# Tuning a minibinder against glyoxalase domain-containing protein 5

The starting design is a 91-residue minibinder that sets one helix and one strand against its target, glyoxalase domain-containing protein 5. All structures and effects on binding described here are computed, not measured, and reflect how a prediction model judges the interface.

Target sequence: MTVKSIKDTTAFYSKILGMEVTTFKGDRKALCFGEQKFNLHEVGKEFEPKASHPVPGSLDICLITEAPLDEVIARLKACDVPIEEGPVPRTGATGPIMSIYFRDPDRNLIEVSNYISS

Starting binder: GLSIEENLDEMMEFSRLFQKTEAFQKLENHPDVEEVQIVFRAHPERPSYRIRVVIKPGVSAGRRRRIRRKGRELYRLMMRALRVFLAARRA

Residues belong to the binder unless labelled as the target's. On the first helix, L8 rests against target T10 and A11, and M12 against target T10 and K29, while E5 and D9 form salt bridges with target K15 and K7, respectively. The first strand pairs with a target strand through backbone hydrogen bonds from I38 to target T23 and from F40 to target V21.

Each step mutates the parent, the best design so far, and is compared with it.

## 1. F40->L

Besides pairing through its backbone, F40 packs against target V21. Replacing it with leucine is predicted to be beneficial, and L40 joins the parent.

Leucine keeps both interactions and also touches target T23. Elsewhere, Q19 gains a hydrogen bond to target T23 and E5 meets target A11, while V39 leaves target T22. A smaller side chain may let the binder settle differently, though the contacts give no firm explanation.

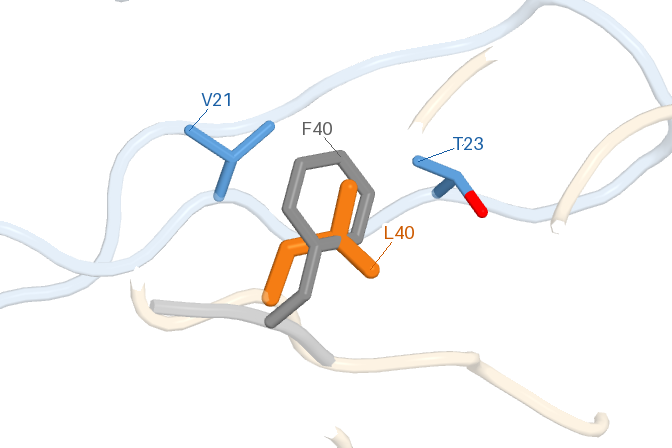
F40->L beside target V21 and T23, with the old side chain in gray, the new one in orange and target residues in blue. Throughout, dashed lines are the polar contacts of just the one model drawn; the discussion ignores those that don't recur across predictions.

## 2. L8->A

L8 lies against T10 and A11 on the target helix. Alanine here is expected to reduce affinity sharply, so the parent stands.

The variant has no reliable bound pose. A lone methyl group probably leaves too much empty space between the helices.

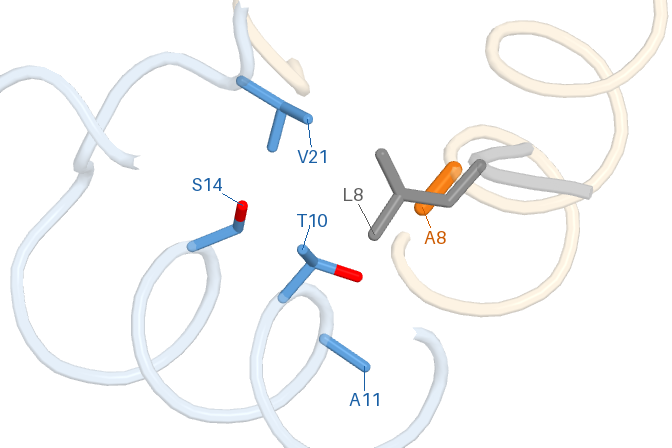
L8->A with target T10, A11, S14 and V21.

## 3. R50->L

R50, on the second strand, forms a salt bridge with target E20. With leucine, the modelled interface deteriorates, and the mutation is dropped.

L50 makes no lasting contact, and R52 pairs with target E20 instead. In this setting, the replacement bridge apparently does not make up for the change.

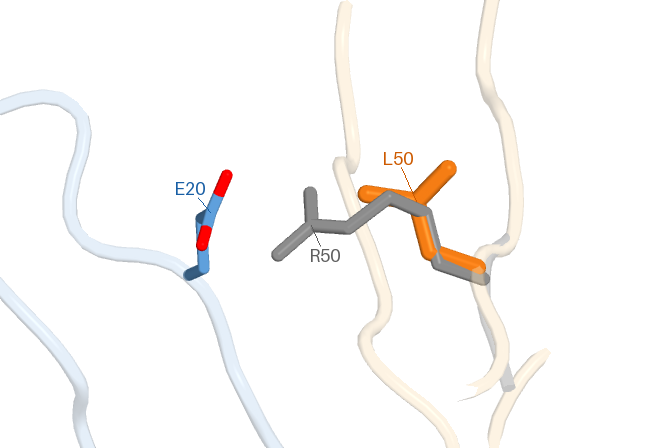
R50->L near target E20.

## 4. L8->I

This step swaps the leucine touching target T10 and A11 for its isomer. The mutation is predicted to be deleterious, and leucine stays.

Isoleucine touches the same residues, so the contacts do not explain the loss. Its branch near the backbone may suit the helix less well.

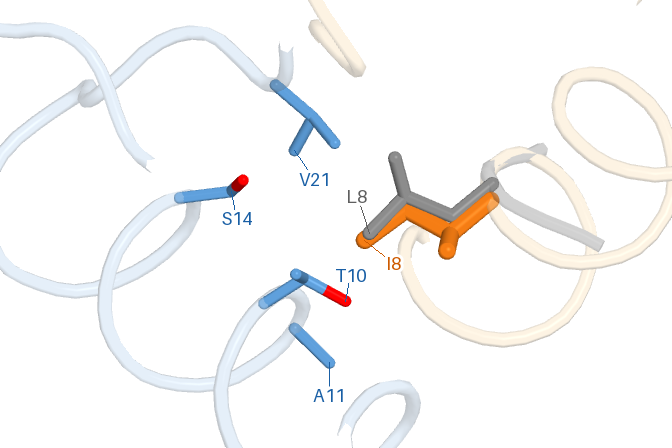
L8->I facing target T10, A11, S14 and V21.

## 5. D9->V, E35->R and V36->A

D9 forms a salt bridge with target K7. On the first strand, E35 leans on target F24, and V36 only grazes target T23 and F24. Together the mutations are predicted to be strongly deleterious, and none is kept.

No dependable pose emerges. Valine cannot form the salt bridge, and alanine favors strands less than valine does, but the blame cannot be divided.

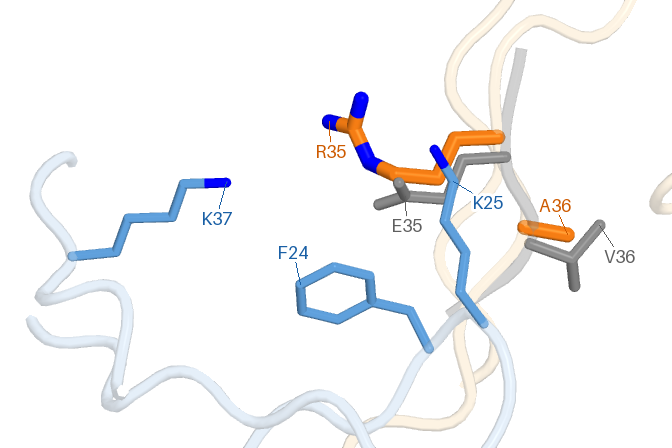
E35->R and V36->A laid onto the parent's pose, near target F24, K25 and K37.

## 6. L40->H

L40 pairs with target V21 and packs against target V21 and T23. Histidine is predicted to be neutral, leaving the parent unchanged.

The backbone hydrogen bond survives, but the side-chain packing goes, as does Q19's bond to target T23. New contacts from M11 to target V21 and from S15 to target T23 may compensate.

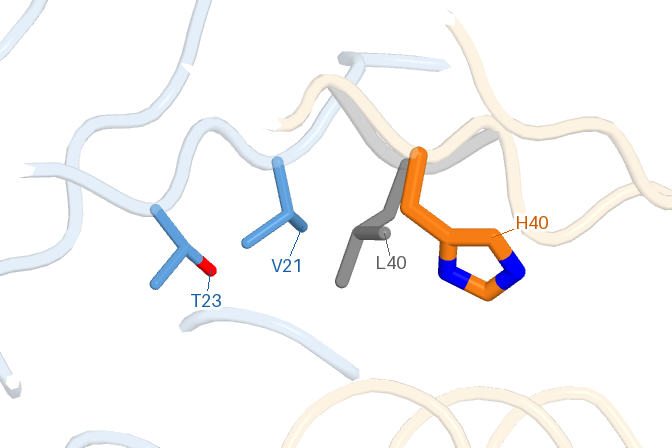
L40->H next to target V21 and T23.

## 7. L8->F

An aromatic ring replaces the leucine resting on target T10 and A11. The modelled interface deteriorates severely, and the parent retains L8.

The binder can no longer be placed with confidence. The rigid ring is probably too bulky to sit comfortably between the helices.

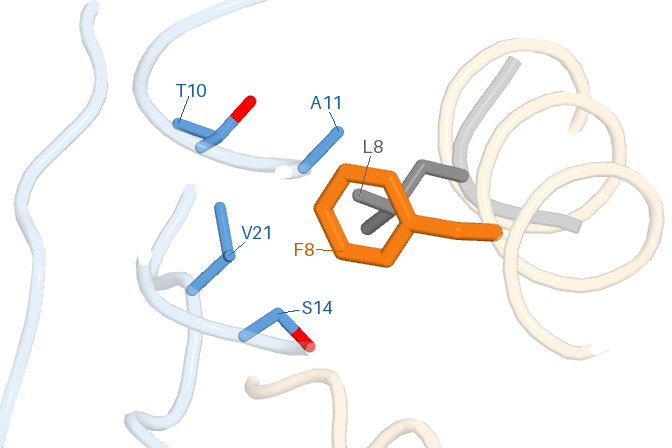
L8->F alongside target T10, A11, S14 and V21.

## 8. R16->E, Q37->R and R52->M

R16, on the first helix, brushes target D27. On the strands, Q37 packs against target T22, which R52 scarcely reaches. The combination is expected to leave affinity about the same and is not adopted.

E16 contacts target D27 and forms a salt bridge with target K29. R37 still touches target T22 but sits near the like-charged target K37, and M52 makes no steady contact. S15 gains target T23, while M12 loses target T10. Favorable and unfavorable changes may cancel.

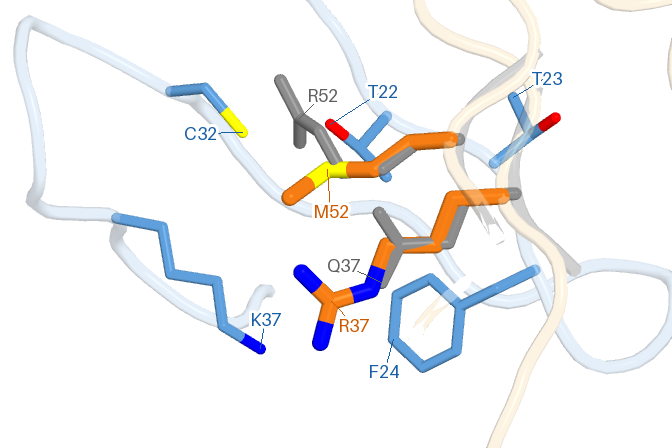
Q37->R and R52->M with target T22, T23, F24, C32 and K37.

## 9. R16->T

Here R16, with its faint contact to D27 in the target loop, changes alone. Threonine is predicted to be neutral, so the parent remains.

T16 merely skims target G26 and K29. Removing the positive charge seems to achieve little by itself.

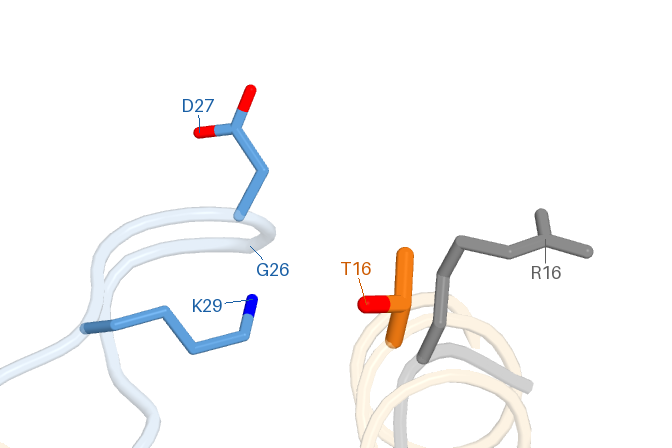
R16->T near target G26, D27 and K29.

## 10. I4->M, I38->Y and V39->D

I4, on the first helix, touches target K15. I38 pairs with target T23, and V39 lies against target E20. This set is expected to reduce affinity greatly and is discarded.

There is no trustworthy pose to inspect. Aspartate could repel target E20 and tyrosine could crowd the paired strands, but neither is tested alone.

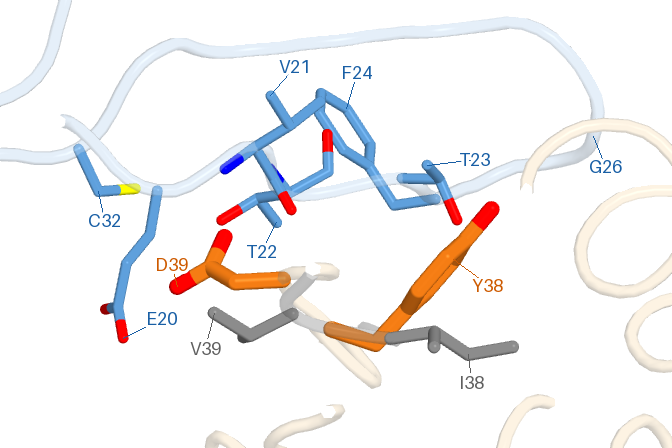
I38->Y and V39->D laid onto the parent's pose, with target residues including E20, V21, T22, T23 and F24.

## 11. R16->A, E35->R and L40->F

R16 grazes target D27, E35 rests on target F24, and L40 contacts target V21 and T23. The modelled interface deteriorates with these mutations, and the parent is kept.

A16 has no steady partner, and F40 retains leucine's contacts. R35 stays on target F24 but brings positive charge close to target K25. That repulsion may contribute, as may the reversal of step 1.

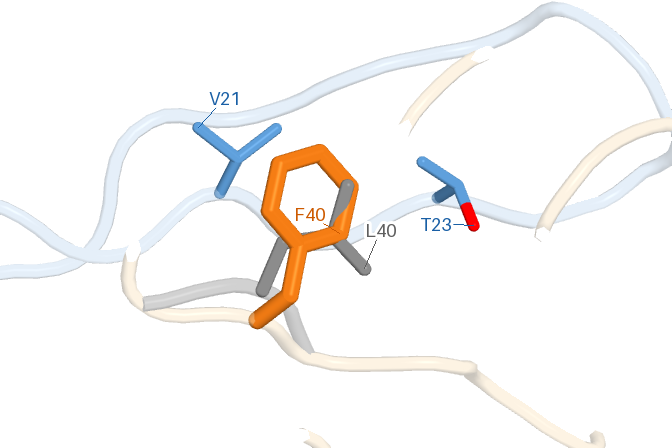
L40->F beside target V21 and T23.

## 12. L8->M, L40->F and R50->A

L8 touches target T10 and A11, L40 touches target V21 and T23, and R50 bridges to target E20. The net effect is predicted to be neutral, and nothing is carried forward.

M8 keeps leucine's contacts and extends to target V21. F40 holds only the backbone bond, and A50 loses the salt bridge. Added packing by M8, M11, S15 and V39 may offset these losses, which suggests the bridge is dispensable in some settings.

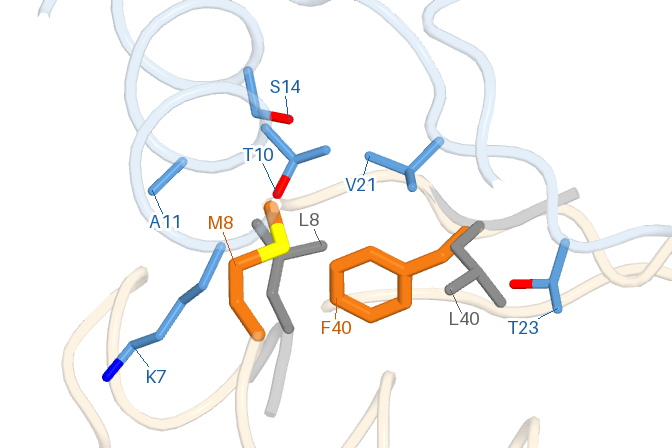
L8->M and L40->F with target K7, T10, A11, S14, V21 and T23.

## 13. M12->F

In the parent, M12 reaches from the first helix to target T10, V21 and K29. Phenylalanine is expected to enhance affinity, and this variant becomes the parent.

F12 touches the same residues, and V39 regains target T22. The ring plausibly fills the space between the target's helix and strands more fully than flexible methionine does.

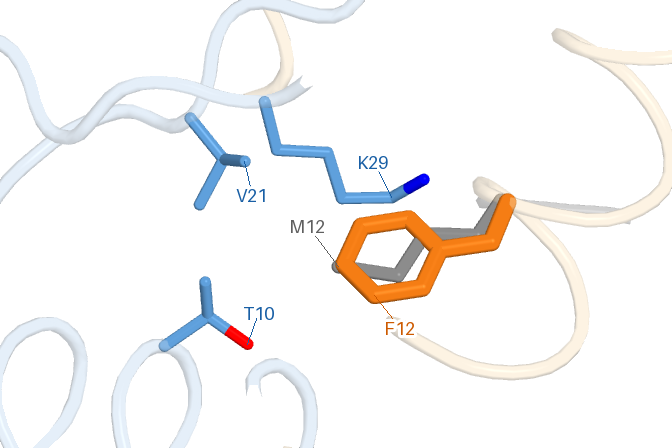
M12->F among target T10, V21 and K29.

## 14. L8->F, E35->G and V36->Y

L8 sits on target T10 and A11, E35 sits on target F24, and V36 lightly touches target T23 and F24. These mutations are predicted to be highly deleterious and are set aside.

F8 adds a contact with target V21, but G35 loses touch with the target and Y36 only brushes target F24. Q19 loses its packing against target F24 and its bond to the backbone of target K25. Step 7 makes F8 a likely contributor, and glycine may also loosen the strand.

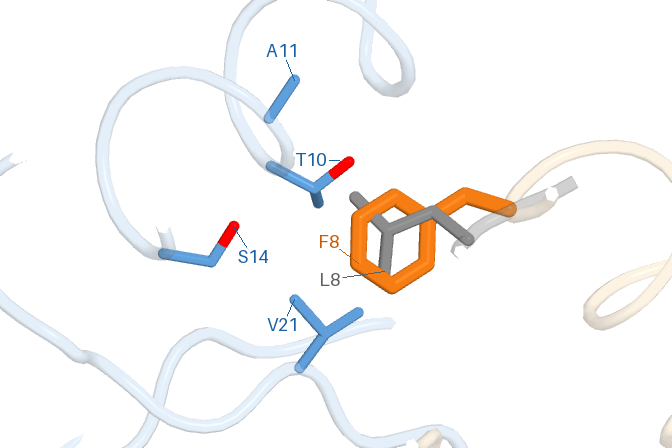
L8->F near target T10, A11, S14 and V21.

## 15. R16->D

This step reverses the charge of R16, which hardly touches target D27. The modelled interface improves, and D16 enters the parent.

Aspartate packs against target D27 and forms a salt bridge with target K29, while Q19 adds packing against target T23. Since threonine is neutral here, the new bridge is the likely benefit. Glutamate makes the same bridge in step 8, where the accompanying mutations may mask its value.

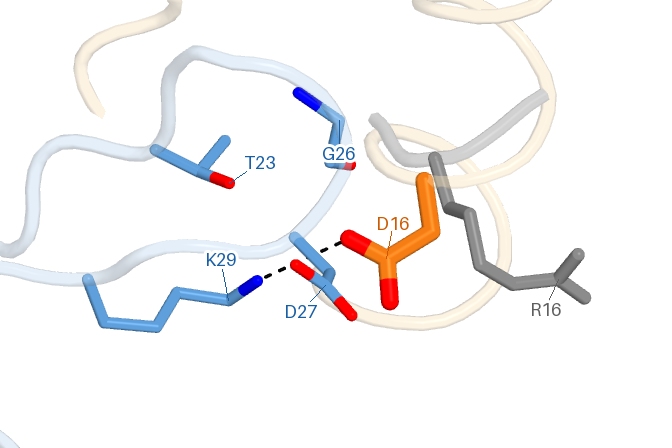
R16->D with target T23, G26, D27 and K29.

## 16. N7->Q, E28->D and Q37->L

N7, on the first helix, has no steady target contact, and E28, on the second, just reaches target K25. Q37 now only skims target T22, T23, F24 and K37. The combination is predicted to be beneficial, and all three mutations pass into the parent.

L37 packs against target F24, and Q19 gains a hydrogen bond to that residue's backbone. Q7 and D28 make no lasting contact. Hydrophobic packing by L37 is a plausible reason, although no variant isolates it.

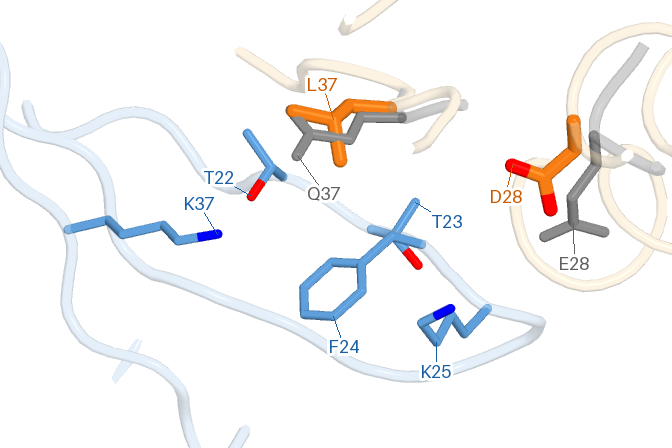
Q37->L and E28->D near target T22, T23, F24, K25 and K37.

## 17. S15->D

S15, on the first helix, makes glancing contact with target T23. Aspartate is expected to reduce affinity substantially, so serine stays.

D15 gains a hydrogen bond to target T23 and a salt bridge with target K29. However, D16 loses its own bridge and its contact with target D27, and Q19 loses its bond to target T23. The new acid appears to take partners from its neighbors while crowding two negative charges together.

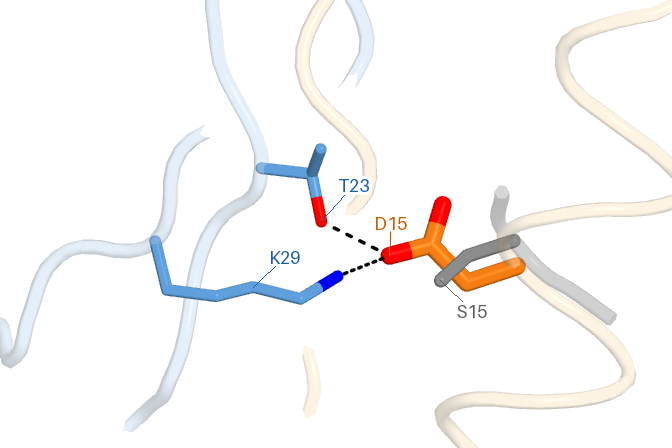
S15->D beside target T23 and K29.

## The resulting design

The best design is the parent from step 16, which carries N7->Q, M12->F, R16->D, E28->D, Q37->L and F40->L. Its interface is modelled with confidence and is predicted to be far better than the starting one.

Final binder: GLSIEEQLDEMFEFSDLFQKTEAFQKLDNHPDVEEVLIVLRAHPERPSYRIRVVIKPGVSAGRRRRIRRKGRELYRLMMRALRVFLAARRA

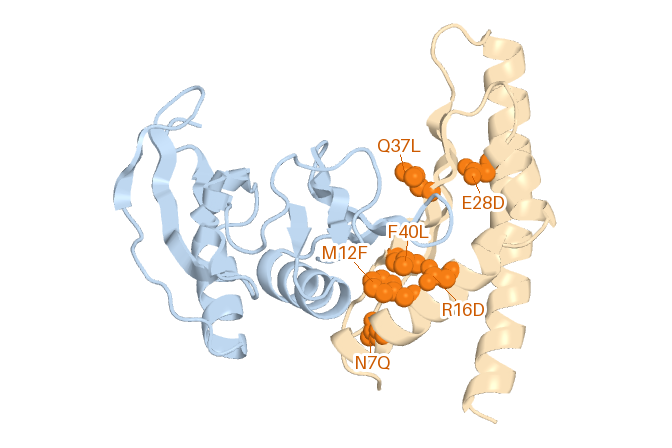
The final complex, with the target in pale blue, the binder in pale orange and side chains that differ from the start as orange spheres.

## What this target wants from a binder

The predictions favor a hydrophobic center on the binder helix: leucine at position 8 against target T10 and A11, and phenylalanine at 12 against target K7, T10, V21 and K29. Methionine at 8 is tolerated in one combination. Around this center, acidic E5, D9 and D16 meet target K15, K7 and K29, respectively, while Q19 hydrogen bonds to target T23 and the backbone of target F24 through G26.

Along the strand, the favored design pairs I38 and L40 with the target backbone. Leucine is predicted to serve better than phenylalanine at 40, with histidine about equal to leucine. L37 and E35 rest on target F24, and R50 supplies a salt bridge to target E20 that appears useful but not essential.

The predictions argue against alanine, isoleucine or phenylalanine at 8, leucine at 50, and aspartate at 15 beside D16. More tentatively, because the evidence comes from combined mutations, they disfavor positive charge near target K25 or K37, negative charge beside target E20, and giving up the bridge to target K7.